# Fitting a minibinder to LolD

How does a small protein cover a greasy surface that is interrupted by charges? The site on LolD, the lipoprotein-releasing system ATP-binding protein from Pseudomonadota, poses this problem: leucines and aromatic rings lie among arginines and aspartates. Burying the first group releases water favorably, while burying the second carries a cost unless each charge finds a partner.

The target sequence: MSDAGLVLDLAGTTRQLGDAAAGFRLEVPAFRVARGECVALTGPSGCGKSTMLDLLGLVLRPDRADVFRLTFGEGETIDVAALWAGGQRDALAAVRAAHIGYVLQTGGLLPFLTARDNIMLSRALLGIADGDGLIEHLVAALRIGHLMTKKPQALSIGERQRVAIARALAHRPPLLLADEPTAALDPEQAVRVMEMMLALVRAMRLTAIIVSHDWDLVRSLGLREVKAVPLPAAEGAATRFAC

The 73-residue, three-helix starting binder: MTRKERAKELREIIDELLEELKEYADDEDFQEAAEEADELIELLEEDEDINIDMVEIIVDLMILWFKKERKKR

All structures and binding effects here come from computer prediction, not experiment. Each mutant is built on the running best and compared with it. Mutations always refer to the binder.

## E36→D + K68→Y

Problem: What follows from shortening an acid in helix 2 and making a helix 3 lysine aromatic?

Solution: Predicted binding is much weaker. Binder E36 originally rests against target P111 and F112, and K68 against target A124. The mutant cannot be placed confidently, so its contacts are unknown. Aspartate may offer too little carbon for the ring surfaces, but tyrosine could equally be responsible.

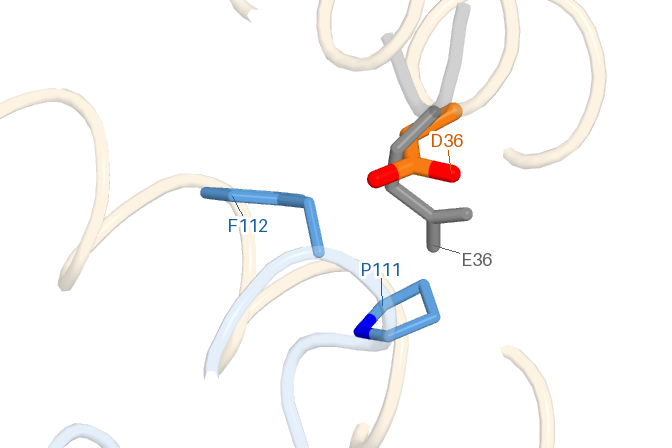
E36→D laid onto the earlier pose near target P111 and F112, with the old side chain gray, the new one orange and target residues blue. In every panel, a dashed line is a polar contact in that particular model; the description keeps to bonds found in a majority of the models.

## D60→E + W65→Y

Problem: How does helix 3 handle a longer acid and a smaller aromatic ring?

Solution: The modelled interface deteriorates sharply, leaving no reliable pose. In the starting design, D60 forms a salt bridge with target R96, while W65 covers target F112, L113 and L121. Both swaps keep the chemical class, which suggests that reach or shape matters in at least one place.

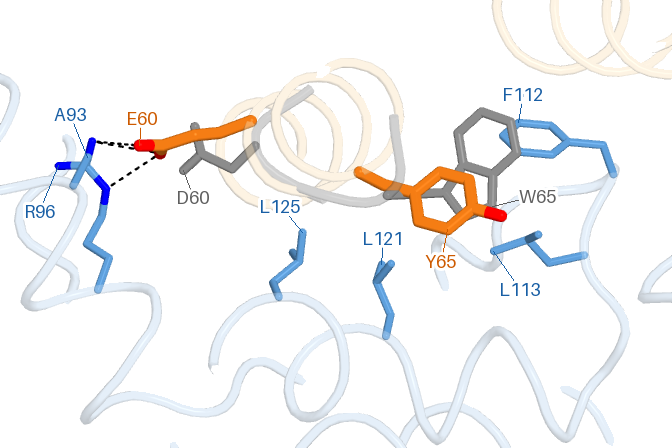
D60→E and W65→Y with target R96, F112, L113 and L121.

## E9→V + E56→R

Problem: What if a helix 1 acid turns hydrophobic and a helix 3 acid turns positive?

Solution: This pair is predicted to weaken binding greatly. Both glutamates pair with target R89, and E56 also with R96. Valine cannot make a salt bridge, and arginine would face like charges. That is a plausible cause, though no dependable pose emerges to check it.

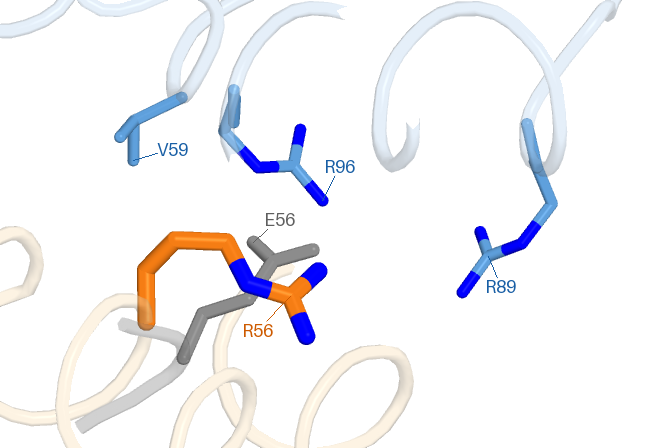
E56→R near target V59, R89 and R96.

## E9→D + M62→I

Problem: What do a shorter acid in helix 1 and a branched side chain in helix 3 do?

Solution: The mutant comes out behind in the prediction. D9 loses the salt bridge to target R89 and finds no steady replacement. I62 touches target L110 and F112 as methionine does, and binder E32 gains contact with F112. The shorter reach of aspartate is the likelier explanation.

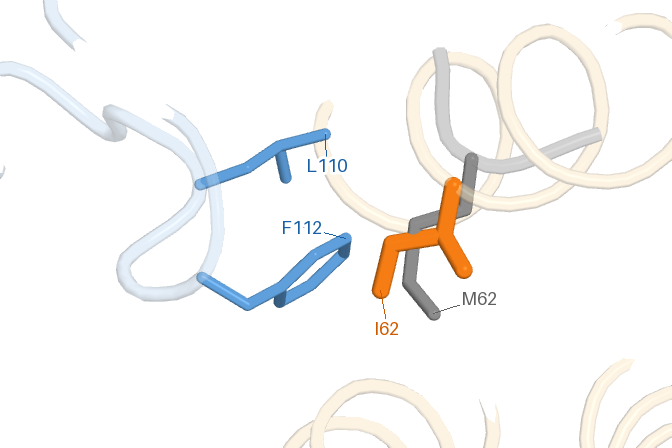
M62→I beside target L110 and F112.

## R6→M + L61→Q

Problem: How does the binder respond to a nonpolar residue in helix 1 and an amide in helix 3?

Solution: Predicted binding drops steeply, and the pose is uncertain. R6 donates a hydrogen bond to the backbone of target V59, which methionine's side chain cannot do. L61 lies against target L121 and R167, where glutamine may be too polar. Either loss could matter.

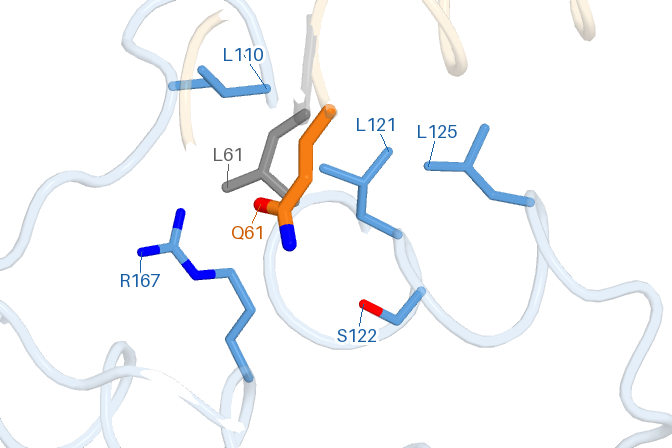
L61→Q among target L110, L121 and R167.

## D53→M + E56→Q

Problem: What happens when two acids in helix 3 become neutral?

Solution: The change is predicted to boost binding greatly, and this mutant becomes the running best. Binder D53 sat close to the like charge of target D54, whereas M53 nestles against target L53, V59 and Y102. Q56 gives up the salt bridges to target R89 and R96 but lies against V59 and R96. Binder I57 loses contact with V59.

Replacing repulsion with hydrophobic packing probably helps, although the two mutations' contributions cannot be separated.

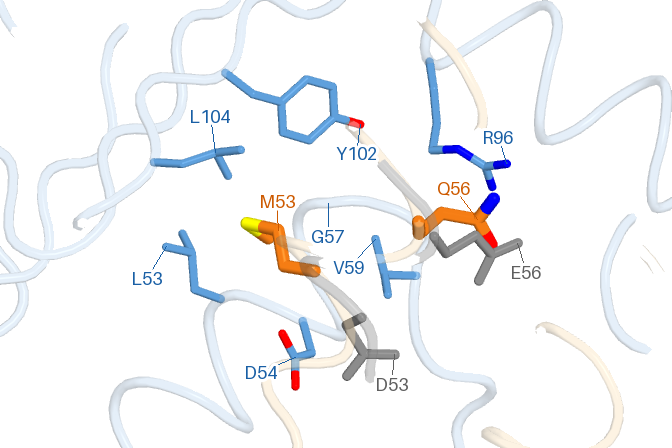
D53→M and E56→Q with target L53, D54, V59, R96 and Y102.

## N51→G + W65→Y

Problem: How does a loop glycine combine with tyrosine in helix 3?

Solution: Predicted binding is weaker. N51 only grazes target D179, and G51 remains marginal. Y65 keeps tryptophan's partners, but the binder shifts: M62 leaves target L110, while E9 pairs with target R15 and D49 hydrogen-bonds to target S45. A looser loop or a smaller ring might unsettle the fit.

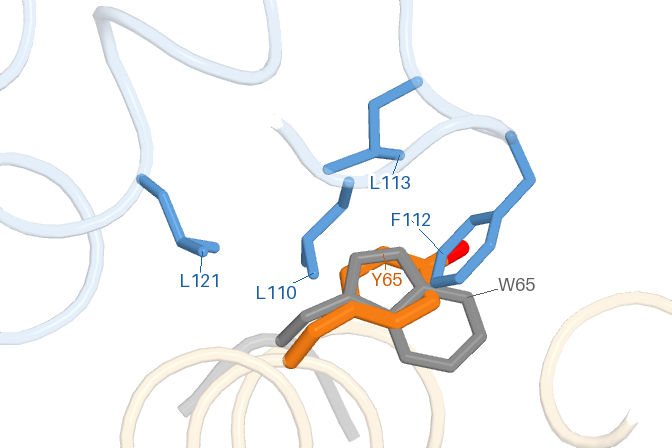
W65→Y with target L110, F112, L113 and L121.

## M54→Y + L61→P

Problem: What comes of putting tyrosine and proline into helix 3?

Solution: The modelled interface deteriorates. Y54 meets target L104 more fully than methionine, but P61 only brushes target L121 and L125, losing leucine's firm contact with L121 and R167. Binder K68 also leaves target A124. New contacts, including a salt bridge from binder R3 to target D54, apparently fail to compensate. Proline, which disrupts helical hydrogen bonding, is the natural suspect.

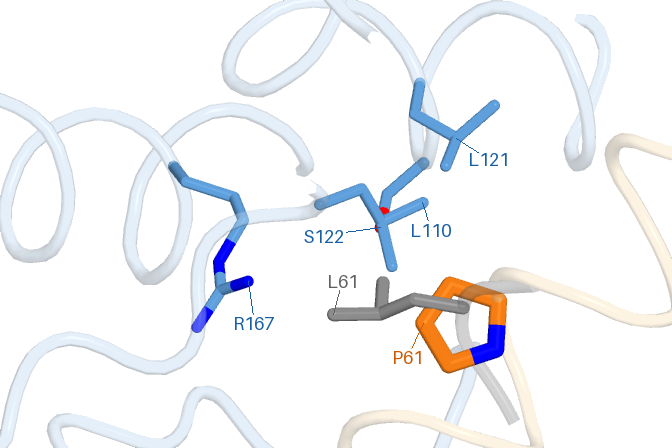
L61→P near target L110, L121 and R167.

## I58→F + L64→R

Problem: How does helix 3 fare with an added ring and a positive charge?

Solution: It falls far behind in the prediction. Position 58 moves from target G108 to L110. R64 keeps leucine's contacts with target L121 and L125, adds A97 and hydrogen-bonds to S122. More contact need not help: the charge may be costly among leucines, or the ring too bulky.

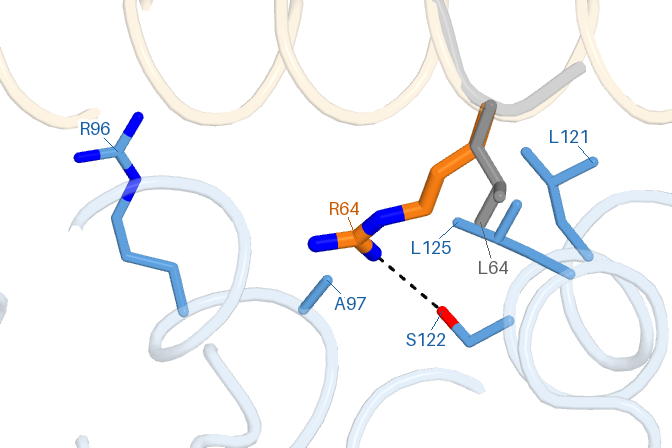
L64→R with target A97, L121, S122 and L125.

## I58→F + W65→Y

Problem: What if the same phenylalanine accompanies tyrosine instead?

Solution: This is predicted to diminish binding substantially. F58 trades target G108 for L110 and P111, while Y65 retains F112, L113 and L121. Despite gains elsewhere, binder E36 loses target P111 and M62 loses L110. The new ring may displace its neighbors from these surfaces, but neither mutation is isolated.

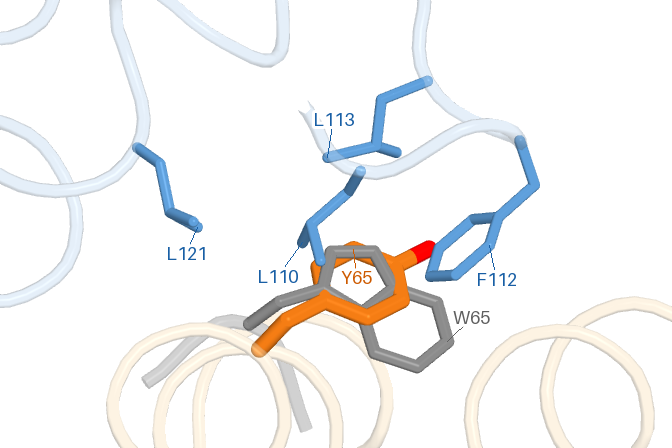
W65→Y beside target F112, L113 and L121.

## L61→R + M62→E

Problem: What do adjacent opposite charges do in helix 3?

Solution: Predicted binding is far weaker. R61 still touches target L121 but brings a positive charge close to R167. E62 keeps methionine's contact with target L110 and adds F112, setting an acid against nonpolar groups. Repulsion and the cost of shedding water could both contribute.

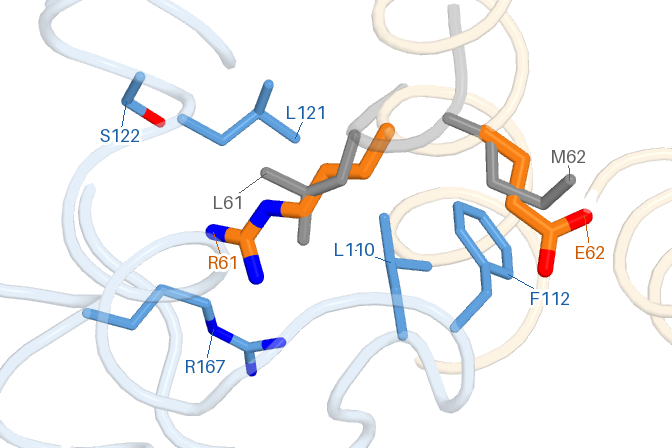
L61→R and M62→E with target L110, F112, L121 and R167.

## E36→D + I57→L

Problem: How does the shorter helix 2 acid combine with a leucine in helix 3?

Solution: The mutant comes out well behind, with no trustworthy placement. In the running best, E36 touches target P111 and I57 sits against target Y102 and L104. Leucine differs from isoleucine only in branching, but aspartate at 36 has already accompanied a lost pose, so blame is unclear.

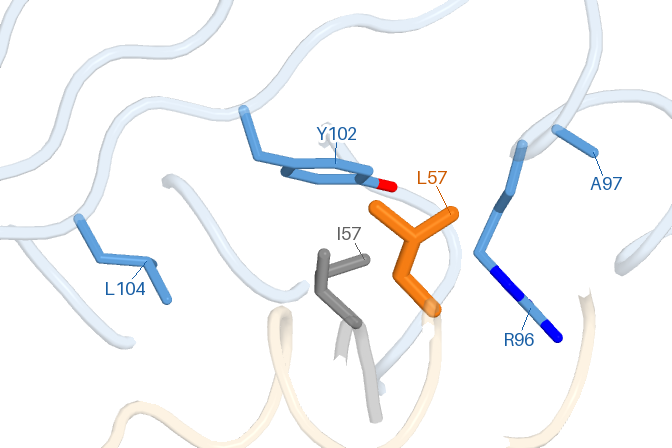
I57→L near target R96, Y102 and L104.

## E36→H + M54→D

Problem: What results from histidine in helix 2 and aspartate in helix 3?

Solution: The modelled interface improves, making this the running best. H36 touches both target P111 and F112, where glutamate reached only P111. Binder D54 rests against target L104, which methionine merely skimmed, although it approaches the like charge of target D179. Histidine's ring plausibly suits the proline and phenylalanine, but the credit belongs to the pair.

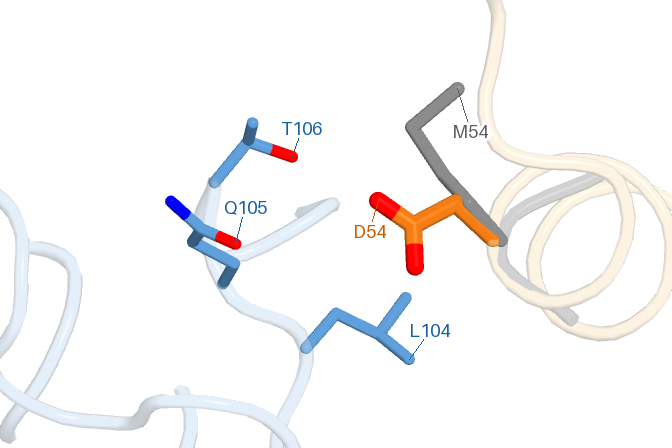
M54→D beside target L104, Q105 and T106.

## T2→N + L61→V

Problem: What is the effect of an amide near the N-terminus and a smaller hydrophobe in helix 3?

Solution: Together they are predicted to weaken binding markedly. Position 2 hardly reaches target R15 before or after. V61 keeps target L121 but exchanges R167 for L110. Valine is shorter and less comfortable in helices than leucine, making it the more probable cause.

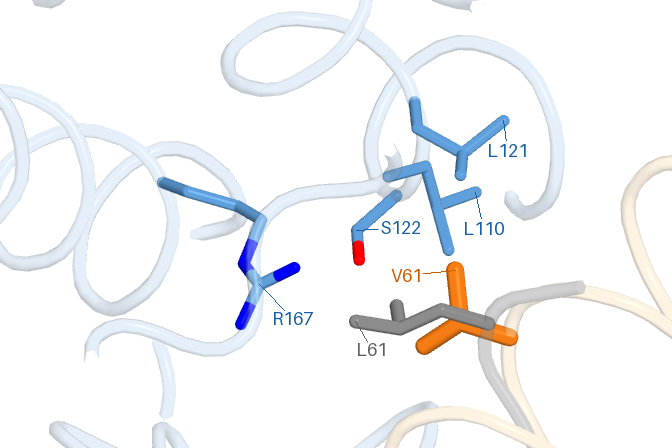
L61→V with target L110, L121 and R167.

## A33→V + I57→F

Problem: How do larger hydrophobes in helices 2 and 3 perform?

Solution: Predicted binding is weaker. V33 touches target F112, as alanine does. F57 keeps target Y102 but swaps L104 for R96 and I100. Binder I58 picks up L104 and binder D54 hydrogen-bonds to Y102, while M62 loses F112. The extra bulk seems to rearrange the packing without improving it.

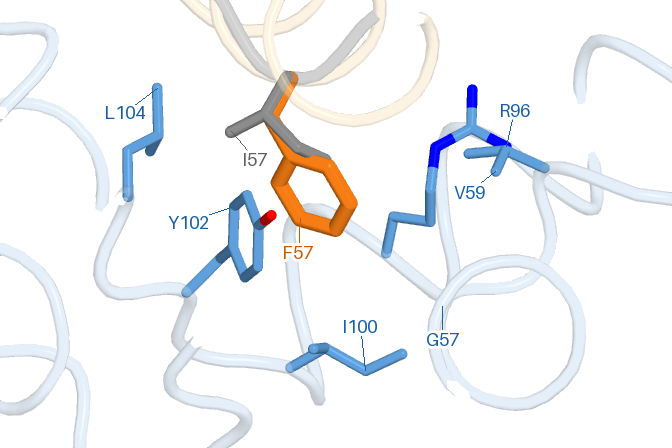
I57→F among target R96, I100, Y102 and L104.

## A33→I + I57→L

Problem: What about isoleucine and leucine at those same positions?

Solution: The modelled interface deteriorates severely, and no convincing pose remains. A33's spot against target F112 may have little spare room, and I57's fit against target Y102 and L104 may depend on its branching. Both mutants containing L57 lose their pose, though each carries another change.

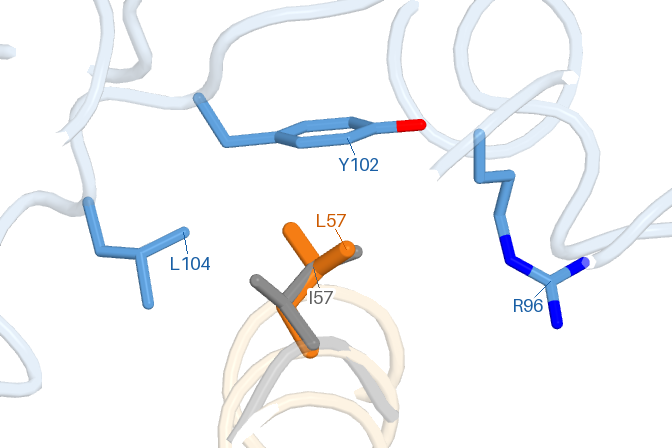
I57→L beside target R96, Y102 and L104.

## What the predictions favor

The overall best design carries E36→H + D53→M + M54→D + E56→Q. Its interface is confidently modelled, and predicted binding is much stronger than at the start.

Its sequence: MTRKERAKELREIIDELLEELKEYADDEDFQEAAEHADELIELLEEDEDINIMDVQIIVDLMILWFKKERKKR

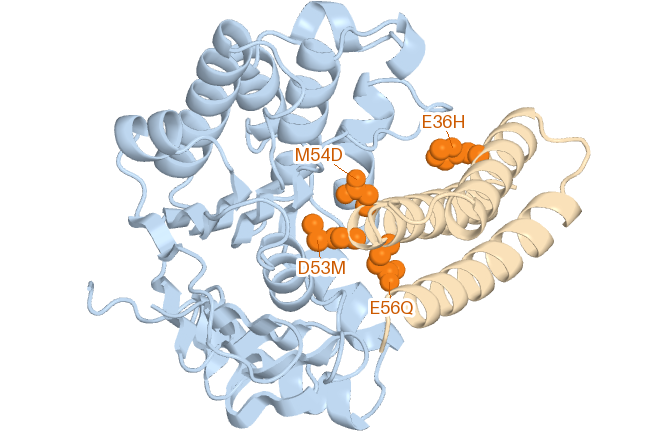
The final complex, with the target pale blue, the binder pale orange and side chains that differ from the start as orange spheres.

Because mutations come in pairs, preferences at single positions are inferences. The predictions favor a largely hydrophobic face on helix 3: M53 against target L53, V59 and Y102, I57 against Y102 and L104, and I58 beside G108. Further along, L61, M62, L64 and W65 cover the patch formed by target L110, F112, L113, L121 and L125. Every mutant replacing L61 or W65 falls behind.

Helix 2 appears to suit a small residue at 33 and a ring such as histidine at 36, facing target F112 and P111. Around the edges, the best design keeps salt bridges from binder E9, E32 and D60 to target R89, K151 and R96 respectively, plus R6's hydrogen bond to the target V59 backbone. It accommodates neutral glutamine at 56 and aspartate at 54.

The predictions argue against an acid at 53, positive charges facing the target's arginines, charges on the hydrophobic patch, proline within helix 3, and extra bulk at 33, 57 or 58. Even conservative swaps deserve caution, since this surface seems to select for length and branching as well as chemistry.